Student: The target is a bacterial cupin domain-containing protein: MWLFVLTKKINFYFRINSETKIMAVLKFDDVAYEKVKEGLQRKIIHTDNLMSVLIDFSNGPWEVPEPPHSHPHEQTSYVAEGEIIFYCEGEPEQHLKAGDMFAVPSNKKHTIKLLTQKVRLIDSFTPIREDFLKEEKAISSRQ

The starting minibinder is: QEIDQEEFVKFYDRYIKEEKGMTSLEIGKALWKQMEEETPGKSEEEQNQRYYELVRETRAEVLAAYLKEKAQ

In silico complex, binder last:
Amino acid sequence: MWLFVLTKKINFYFRINSETKIMAVLKFDDVAYEKVKEGLQRKIIHTDNLMSVLIDFSNGPWEVPEPPHSHPHEQTSYVAEGEIIFYCEGEPEQHLKAGDMFAVPSNKKHTIKLLTQKVRLIDSFTPIREDFLKEEKAISSRQ
Amino acid sequence: QEIDQEEFVKFYDRYIKEEKGMTSLEIGKALWKQMEEETPGKSEEEQNQRYYELVRETRAEVLAAYLKEKAQ
């Protein structure tokens, strides 16, 4: 069902075809994972300026970290399950486990290395990662 | 055939330490430094592709040694 209530920009926000529906609550068992790629899937909830992402990795441990990357979005992350090494540009590497958190300032290069087969992160971003919400998500899944 | 990833990563770490004198983190950093040196001015996508290529080459070396040891 389509709602074209406001300006052109708002039309994207209120499209309720498959991918644009506003979600106030994410009940884990009621919302399907988005498979980003082999061993990586996620669930997303957001407001206008704040996004939380439940990210599940299932293909660890890894031999090496992912390539470092950066983005203008500020990020905090919570390790809900498993263990990782976290690296952020200019800081010592950190061994993190379930219960631990990290933060990534705007445009700082960072990466992780999985130490366990399964890892669950809860990542939060401001502003929202619009690249996670569109048809292009498979191309830019390495985050 | 599929391998046991946890067992393989333990072998990987030992192999890299013994053969190259590095931890697995140090080899990862060395590979992305090598990628940066080879790909100045390239897009992030191109740089990531080169990094994965270097990672696959290193993995292939270690995997060959691992499979030889397992066959013993």

Where do they meet?

Tutor: Three binder helices gather around the target's loop from Gly60 to His69, with nearby strands contributing Ile85, Tyr87 and Lys113. All structures and binding outcomes here are computed, not measured.

Student: Is binding worse or better with the binder mutation glutamate 44 to leucine?

Tutor: Worse, by prediction. Glu44 grazes target His69, whereas leucine finds no steady partner, and binder Tyr52 loses its hydrogen bond to target Glu66. The starting design remains the incumbent, our best so far.

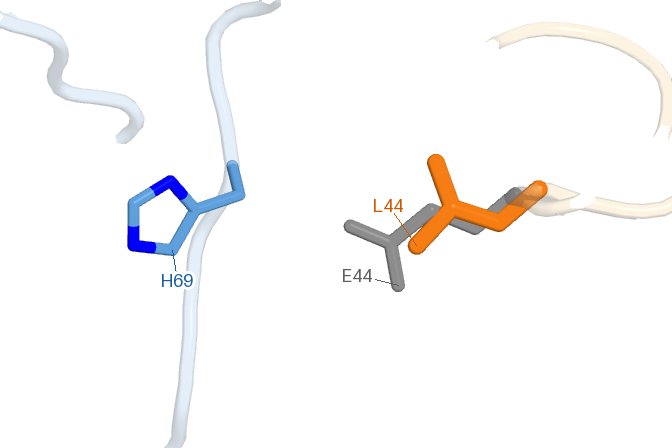
Glutamate 44 to leucine near target His69, with the old side chain gray, the new orange and target residues blue. In every panel, a dashed line is a polar contact in that particular model; some don't hold up in repeat predictions, and the text doesn't count them.

Student: How would aspartate 13 to proline with tryptophan 32 to glutamine fare?

Tutor: Likely far worse. Asp13 brushes target Lys113 and Trp32 rests on target Pro68, but the variant cannot be reliably placed. Proline may disrupt the first helix, though this step cannot separate the mutations.

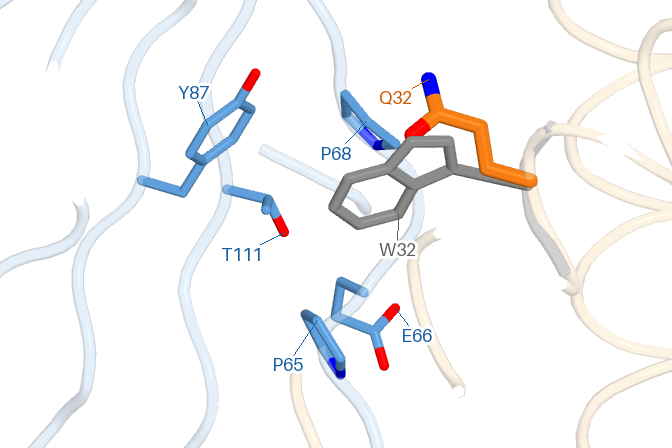
Tryptophan 32 to glutamine, overlaid on the earlier pose near target Pro68 and Tyr87.

Student: What would you anticipate from tyrosine 52 to arginine?

Tutor: A predicted decline. Tyrosine hydrogen-bonds to target Glu66 and lies against Pro67; arginine only skims that proline. An aromatic face probably suits the proline ring better than a flexible, charged chain.

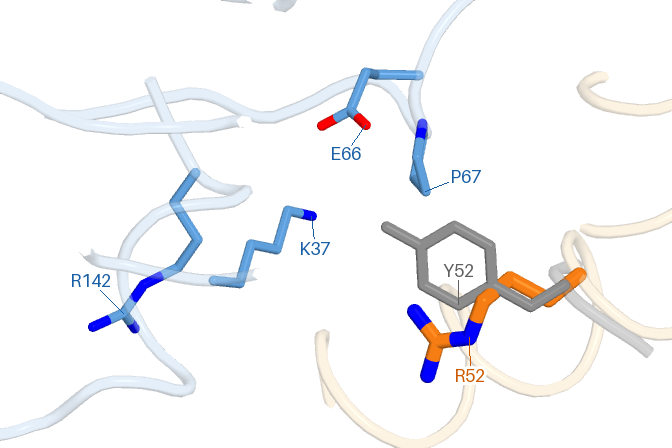
Tyrosine 52 to arginine near target Glu66 and Pro67.

Student: Can tryptophan 32 to valine be regarded as beneficial?

Tutor: Yes, in the prediction, and it joins the incumbent. Valine keeps the contact with target Pro68, while binder Tyr52 gains packing against target Glu66. Perhaps the smaller side chain lets the loop settle differently.

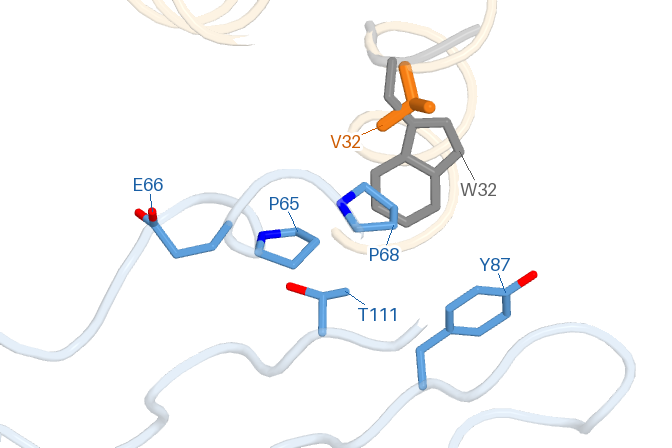
Tryptophan 32 to valine near target Glu66, Pro68 and Tyr87.

Student: Is the aspartate 13 to alanine variant stronger or weaker?

Tutor: Neither; predicted binding is similar. Alanine gives up a glancing contact with target Lys113, which apparently matters little. Asp13 stays.

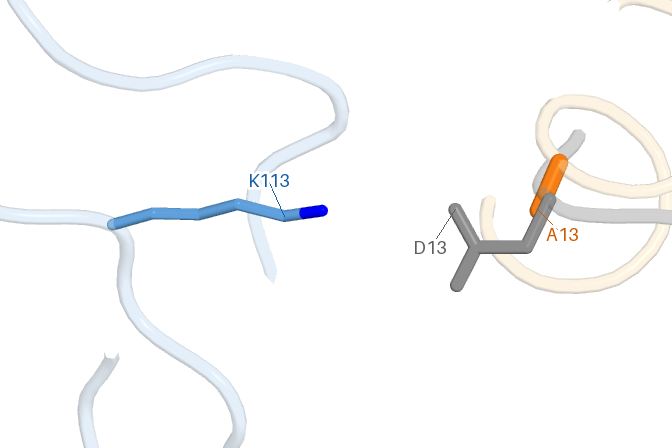
Aspartate 13 to alanine near target Lys113.

Student: Is binding worse or better with tyrosine 12 to phenylalanine plus leucine 25 to methionine?

Tutor: Better, as modelled, and both carry forward. In the previous incumbent, Tyr12 meets target Glu63; phenylalanine also reaches Val64. Methionine keeps leucine's contacts with target Ile85 and Glu93 and adds Pro65 and Lys113, plausibly because its longer, flexible chain spans strand and loop. Binder Val32, meanwhile, loosens from target Pro68.

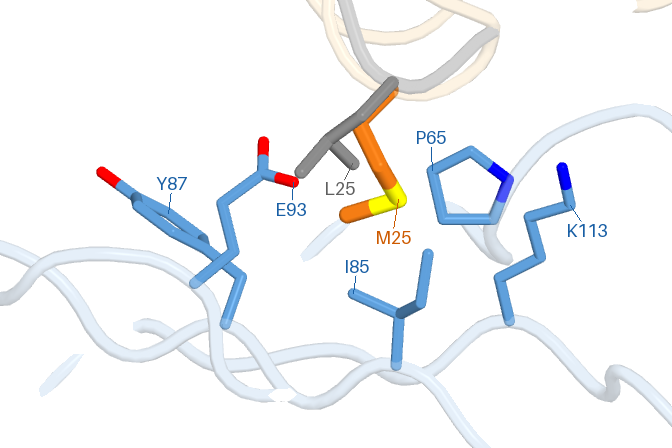
Leucine 25 to methionine among target Pro65, Ile85, Glu93 and Lys113.

Student: How would phenylalanine 12 to lysine with tyrosine 51 to tryptophan fare?

Tutor: Likely far worse, with no dependable bound arrangement. Phe12 covers target Glu63 and Val64, while Tyr51 hydrogen-bonds to the backbone of target Pro65 and leans on Pro67. Losing the ring at 12 or the hydroxyl at 51 could be responsible.

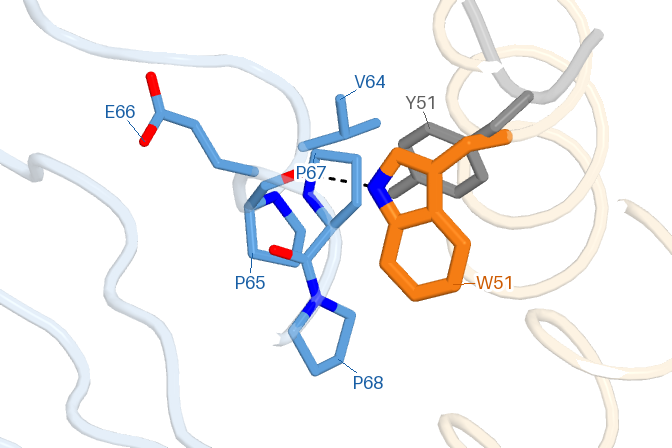
Tyrosine 51 to tryptophan beside target Val64 through Pro68.

Student: What would you expect from glutamate 6 to methionine with serine 24 to aspartate?

Tutor: A large predicted decline. Position 6 still touches target Pro61. Aspartate trades serine's hydrogen bond to target Lys113 for a salt bridge, and presses against it and Ile85. Binder Met25 shifts from target Lys113 to Tyr87, and binder Val32 regains target Pro68. These contacts do not readily explain the loss.

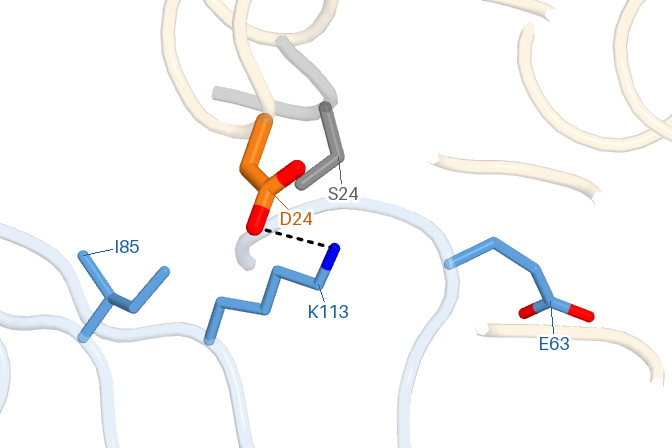
Serine 24 to aspartate near target Ile85 and Lys113.

Student: Is returning phenylalanine 12 to tyrosine beneficial?

Tutor: No, it is computed to be inconsequential, so Phe12 stays. Both rings cover target Glu63 and Val64. This suggests that Met25 supplies most of the earlier paired gain.

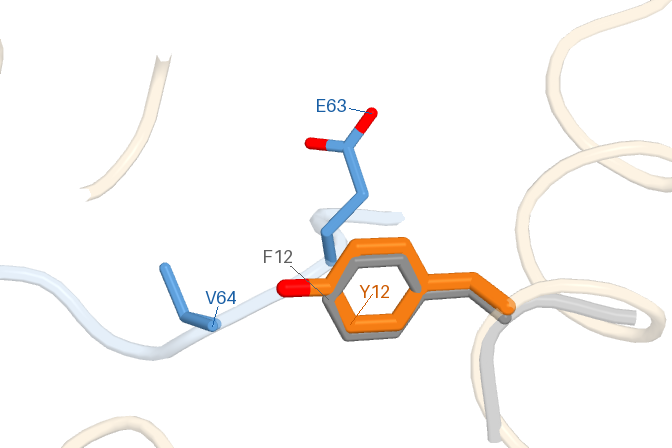
Phenylalanine 12 to tyrosine beside target Glu63 and Val64.

Student: Does serine 24 to lysine with valine 32 to histidine make a stronger or weaker binder?

Tutor: Much weaker, by prediction. Lysine lies against target Ile85, Lys113 and Leu115 without serine's hydrogen bond. Histidine engages target Pro67 and Pro68, where valine only brushes the latter. Elsewhere, binder Phe12 loses target Val64, Met25 loses target Lys113, and Tyr52 loses its bond to target Glu66. Despite some new contacts, bulk or like-charge repulsion may disturb the fit.

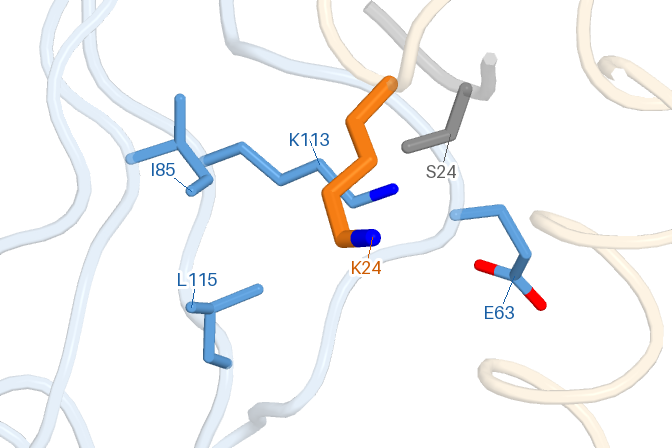
Serine 24 to lysine near target Ile85, Lys113 and Leu115.

Student: Is binding worse or better with glutamate 6 to glutamine?

Tutor: Neither, as modelled, so Glu6 stays. Both rest on target Pro61, suggesting the charge is dispensable. Binder Val32 regains target Pro68 without evident benefit.

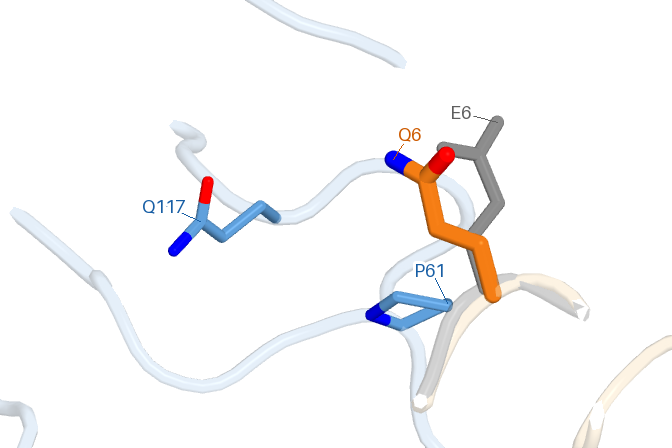
Glutamate 6 to glutamine near target Pro61 and Gln117.

Student: How would phenylalanine 8 to valine fare against the incumbent?

Tutor: Likely worse. The ring lies against target Glu63, which valine scarcely reaches. Even glutamate offers a nonpolar stretch, and valine seems too short to cover it.

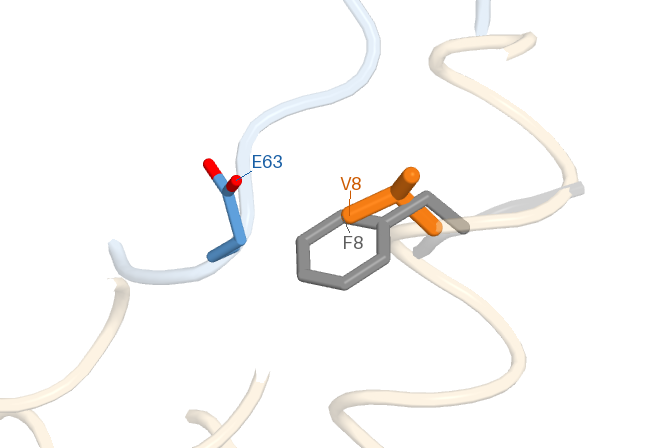
Phenylalanine 8 to valine beside target Glu63.

Student: What would you anticipate from phenylalanine 12 to methionine with glutamate 44 to aspartate?

Tutor: A steep predicted decline. Methionine keeps target Glu63 but loses Val64, while position 44 swaps its brush with target His69 for a salt bridge to Arg142. Among other shifts, binder Gln5 loses its bond to target Glu63, Met25 leaves target Lys113, and Asn48 leaves target Pro67. Neither mutation can be blamed alone.

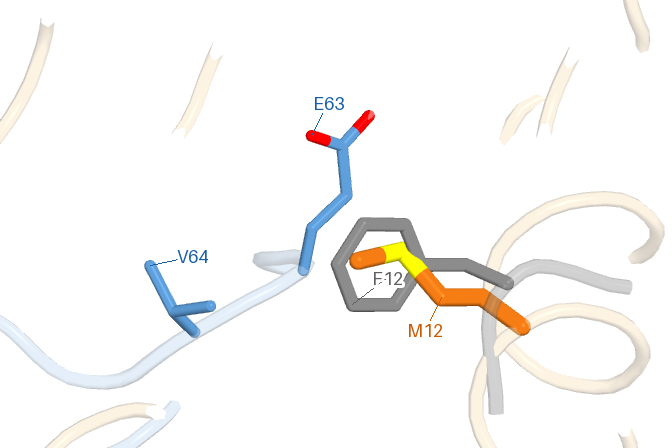
Phenylalanine 12 to methionine beside target Glu63 and Val64.

Student: Is phenylalanine 8 to lysine with valine 32 to glutamine beneficial?

Tutor: No, it is predicted to be highly detrimental. Glutamine meets target Pro68 more fully than valine, and binder Glu36 gains a salt bridge to target Lys109. But lysine hardly reaches target Glu63, and binder Gln5, Met25 and Asn48 suffer the same losses as in the previous step. The missing ring plausibly contributes, given the result with valine at 8.

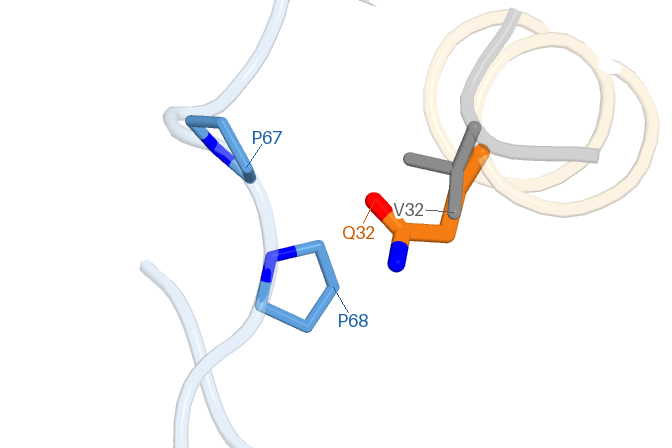
Valine 32 to glutamine near target Pro67 and Pro68.

Student: Is the glutamine 5 to lysine variant stronger or weaker?

Tutor: About on par in the prediction, so Gln5 stays. Glutamine hydrogen-bonds to target Glu63 and the Pro61 backbone. Lysine instead bonds to the backbone of target Asn59 and lies along Gly60 and Pro61, apparently an even trade.

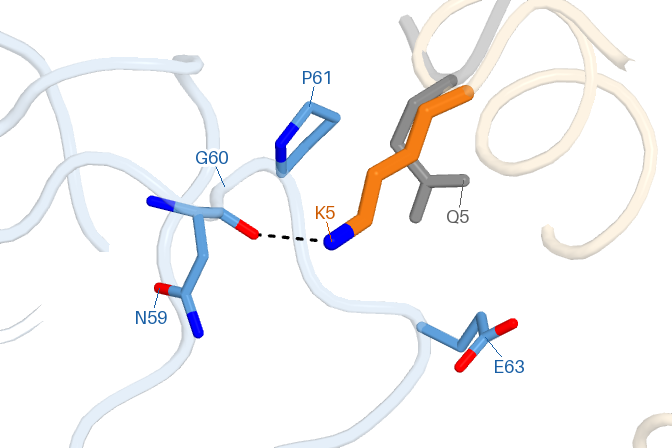
Glutamine 5 to lysine near target Asn59, Gly60, Pro61 and Glu63.

Student: Is binding worse or better with tyrosine 51 to methionine plus valine 55 to asparagine?

Tutor: Far worse, as computed, and the binder's placement becomes uncertain. Methionine lacks tyrosine's hydroxyl for the target's Pro65 backbone and its ring for Pro67. Asparagine puts a polar group where valine meets target Val64. Either could matter.

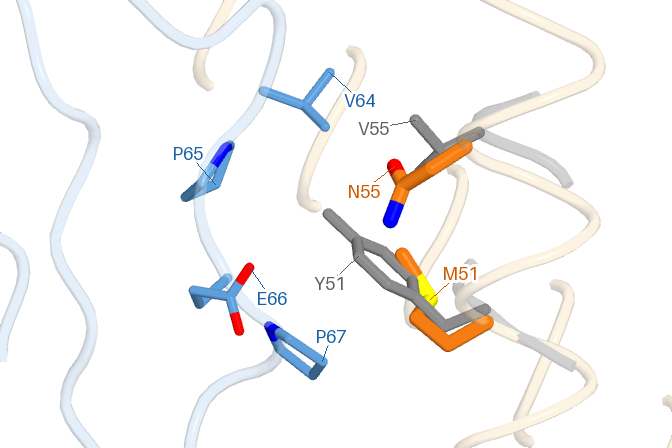
Tyrosine 51 to methionine and valine 55 to asparagine, overlaid on the earlier pose beside target Val64 through Pro67.

Student: How would valine 32 to tryptophan with arginine 59 to lysine fare?

Tutor: Likely on par, so neither is kept. Tryptophan restores packing on target Pro68, and lysine preserves arginine's salt bridge to target Glu63. Binder Lys29 and Glu36 gain bridges to target Glu93 and Lys109, respectively. Valine's earlier advantage may therefore depend on the surrounding sequence.

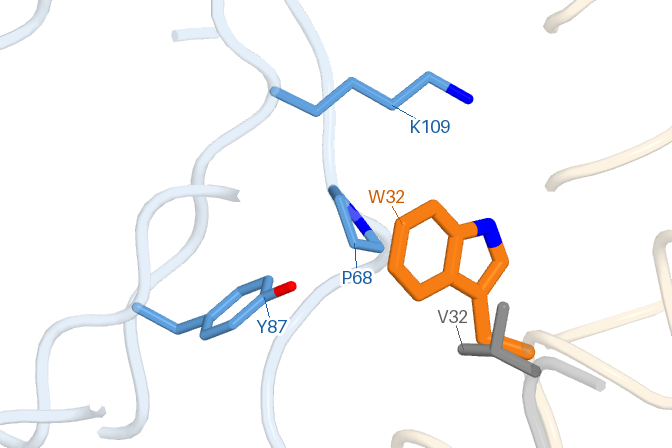
Valine 32 to tryptophan near target Pro68, Tyr87 and Lys109.

Student: Which design is best overall?

Tutor: The one carrying tryptophan 32 to valine, tyrosine 12 to phenylalanine and leucine 25 to methionine. Its interface is confidently modelled, and its predicted binding is far better than at the start: QEIDQEEFVKFFDRYIKEEKGMTSMEIGKALVKQMEEETPGKSEEEQNQRYYELVRETRAEVLAAYLKEKAQ

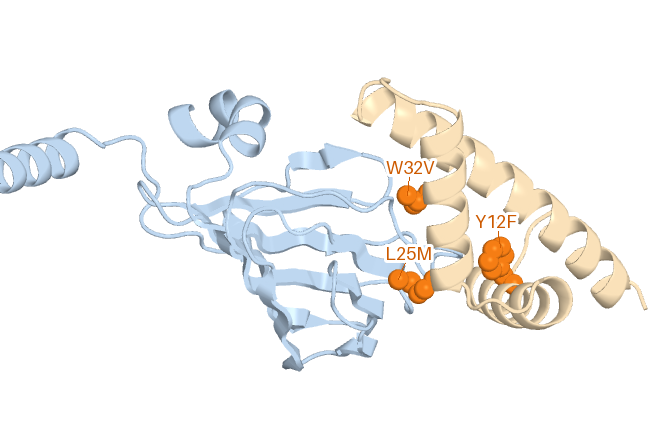
The final complex, with target pale blue, binder pale orange and side chains that differ from the start as orange spheres.

Student: What does this target want from a binder?

Tutor: The predictions favor aromatic side chains along the target's loop: binder Phe8 against Glu63, phenylalanine or tyrosine at 12 over Glu63 and Val64, and binder Tyr52 against Glu66 and Pro67. They also favor flexible, nonpolar methionine at 25, spanning loop and strands. Small, polar Ser24, hydrogen-bonding Tyr51 and nonpolar Val55 look worth keeping in the binder, as does a positive charge at 59, though that evidence comes from paired mutations.

Binder positions 5, 6 and 13 tolerate some change, and valine at 32 helps in at least one setting. The predictions discourage removing the loop-facing rings, putting leucine at 44 and, more tentatively, placing proline in the first helix or a charge at 24. Extra salt bridges alone are no sign of better predicted binding.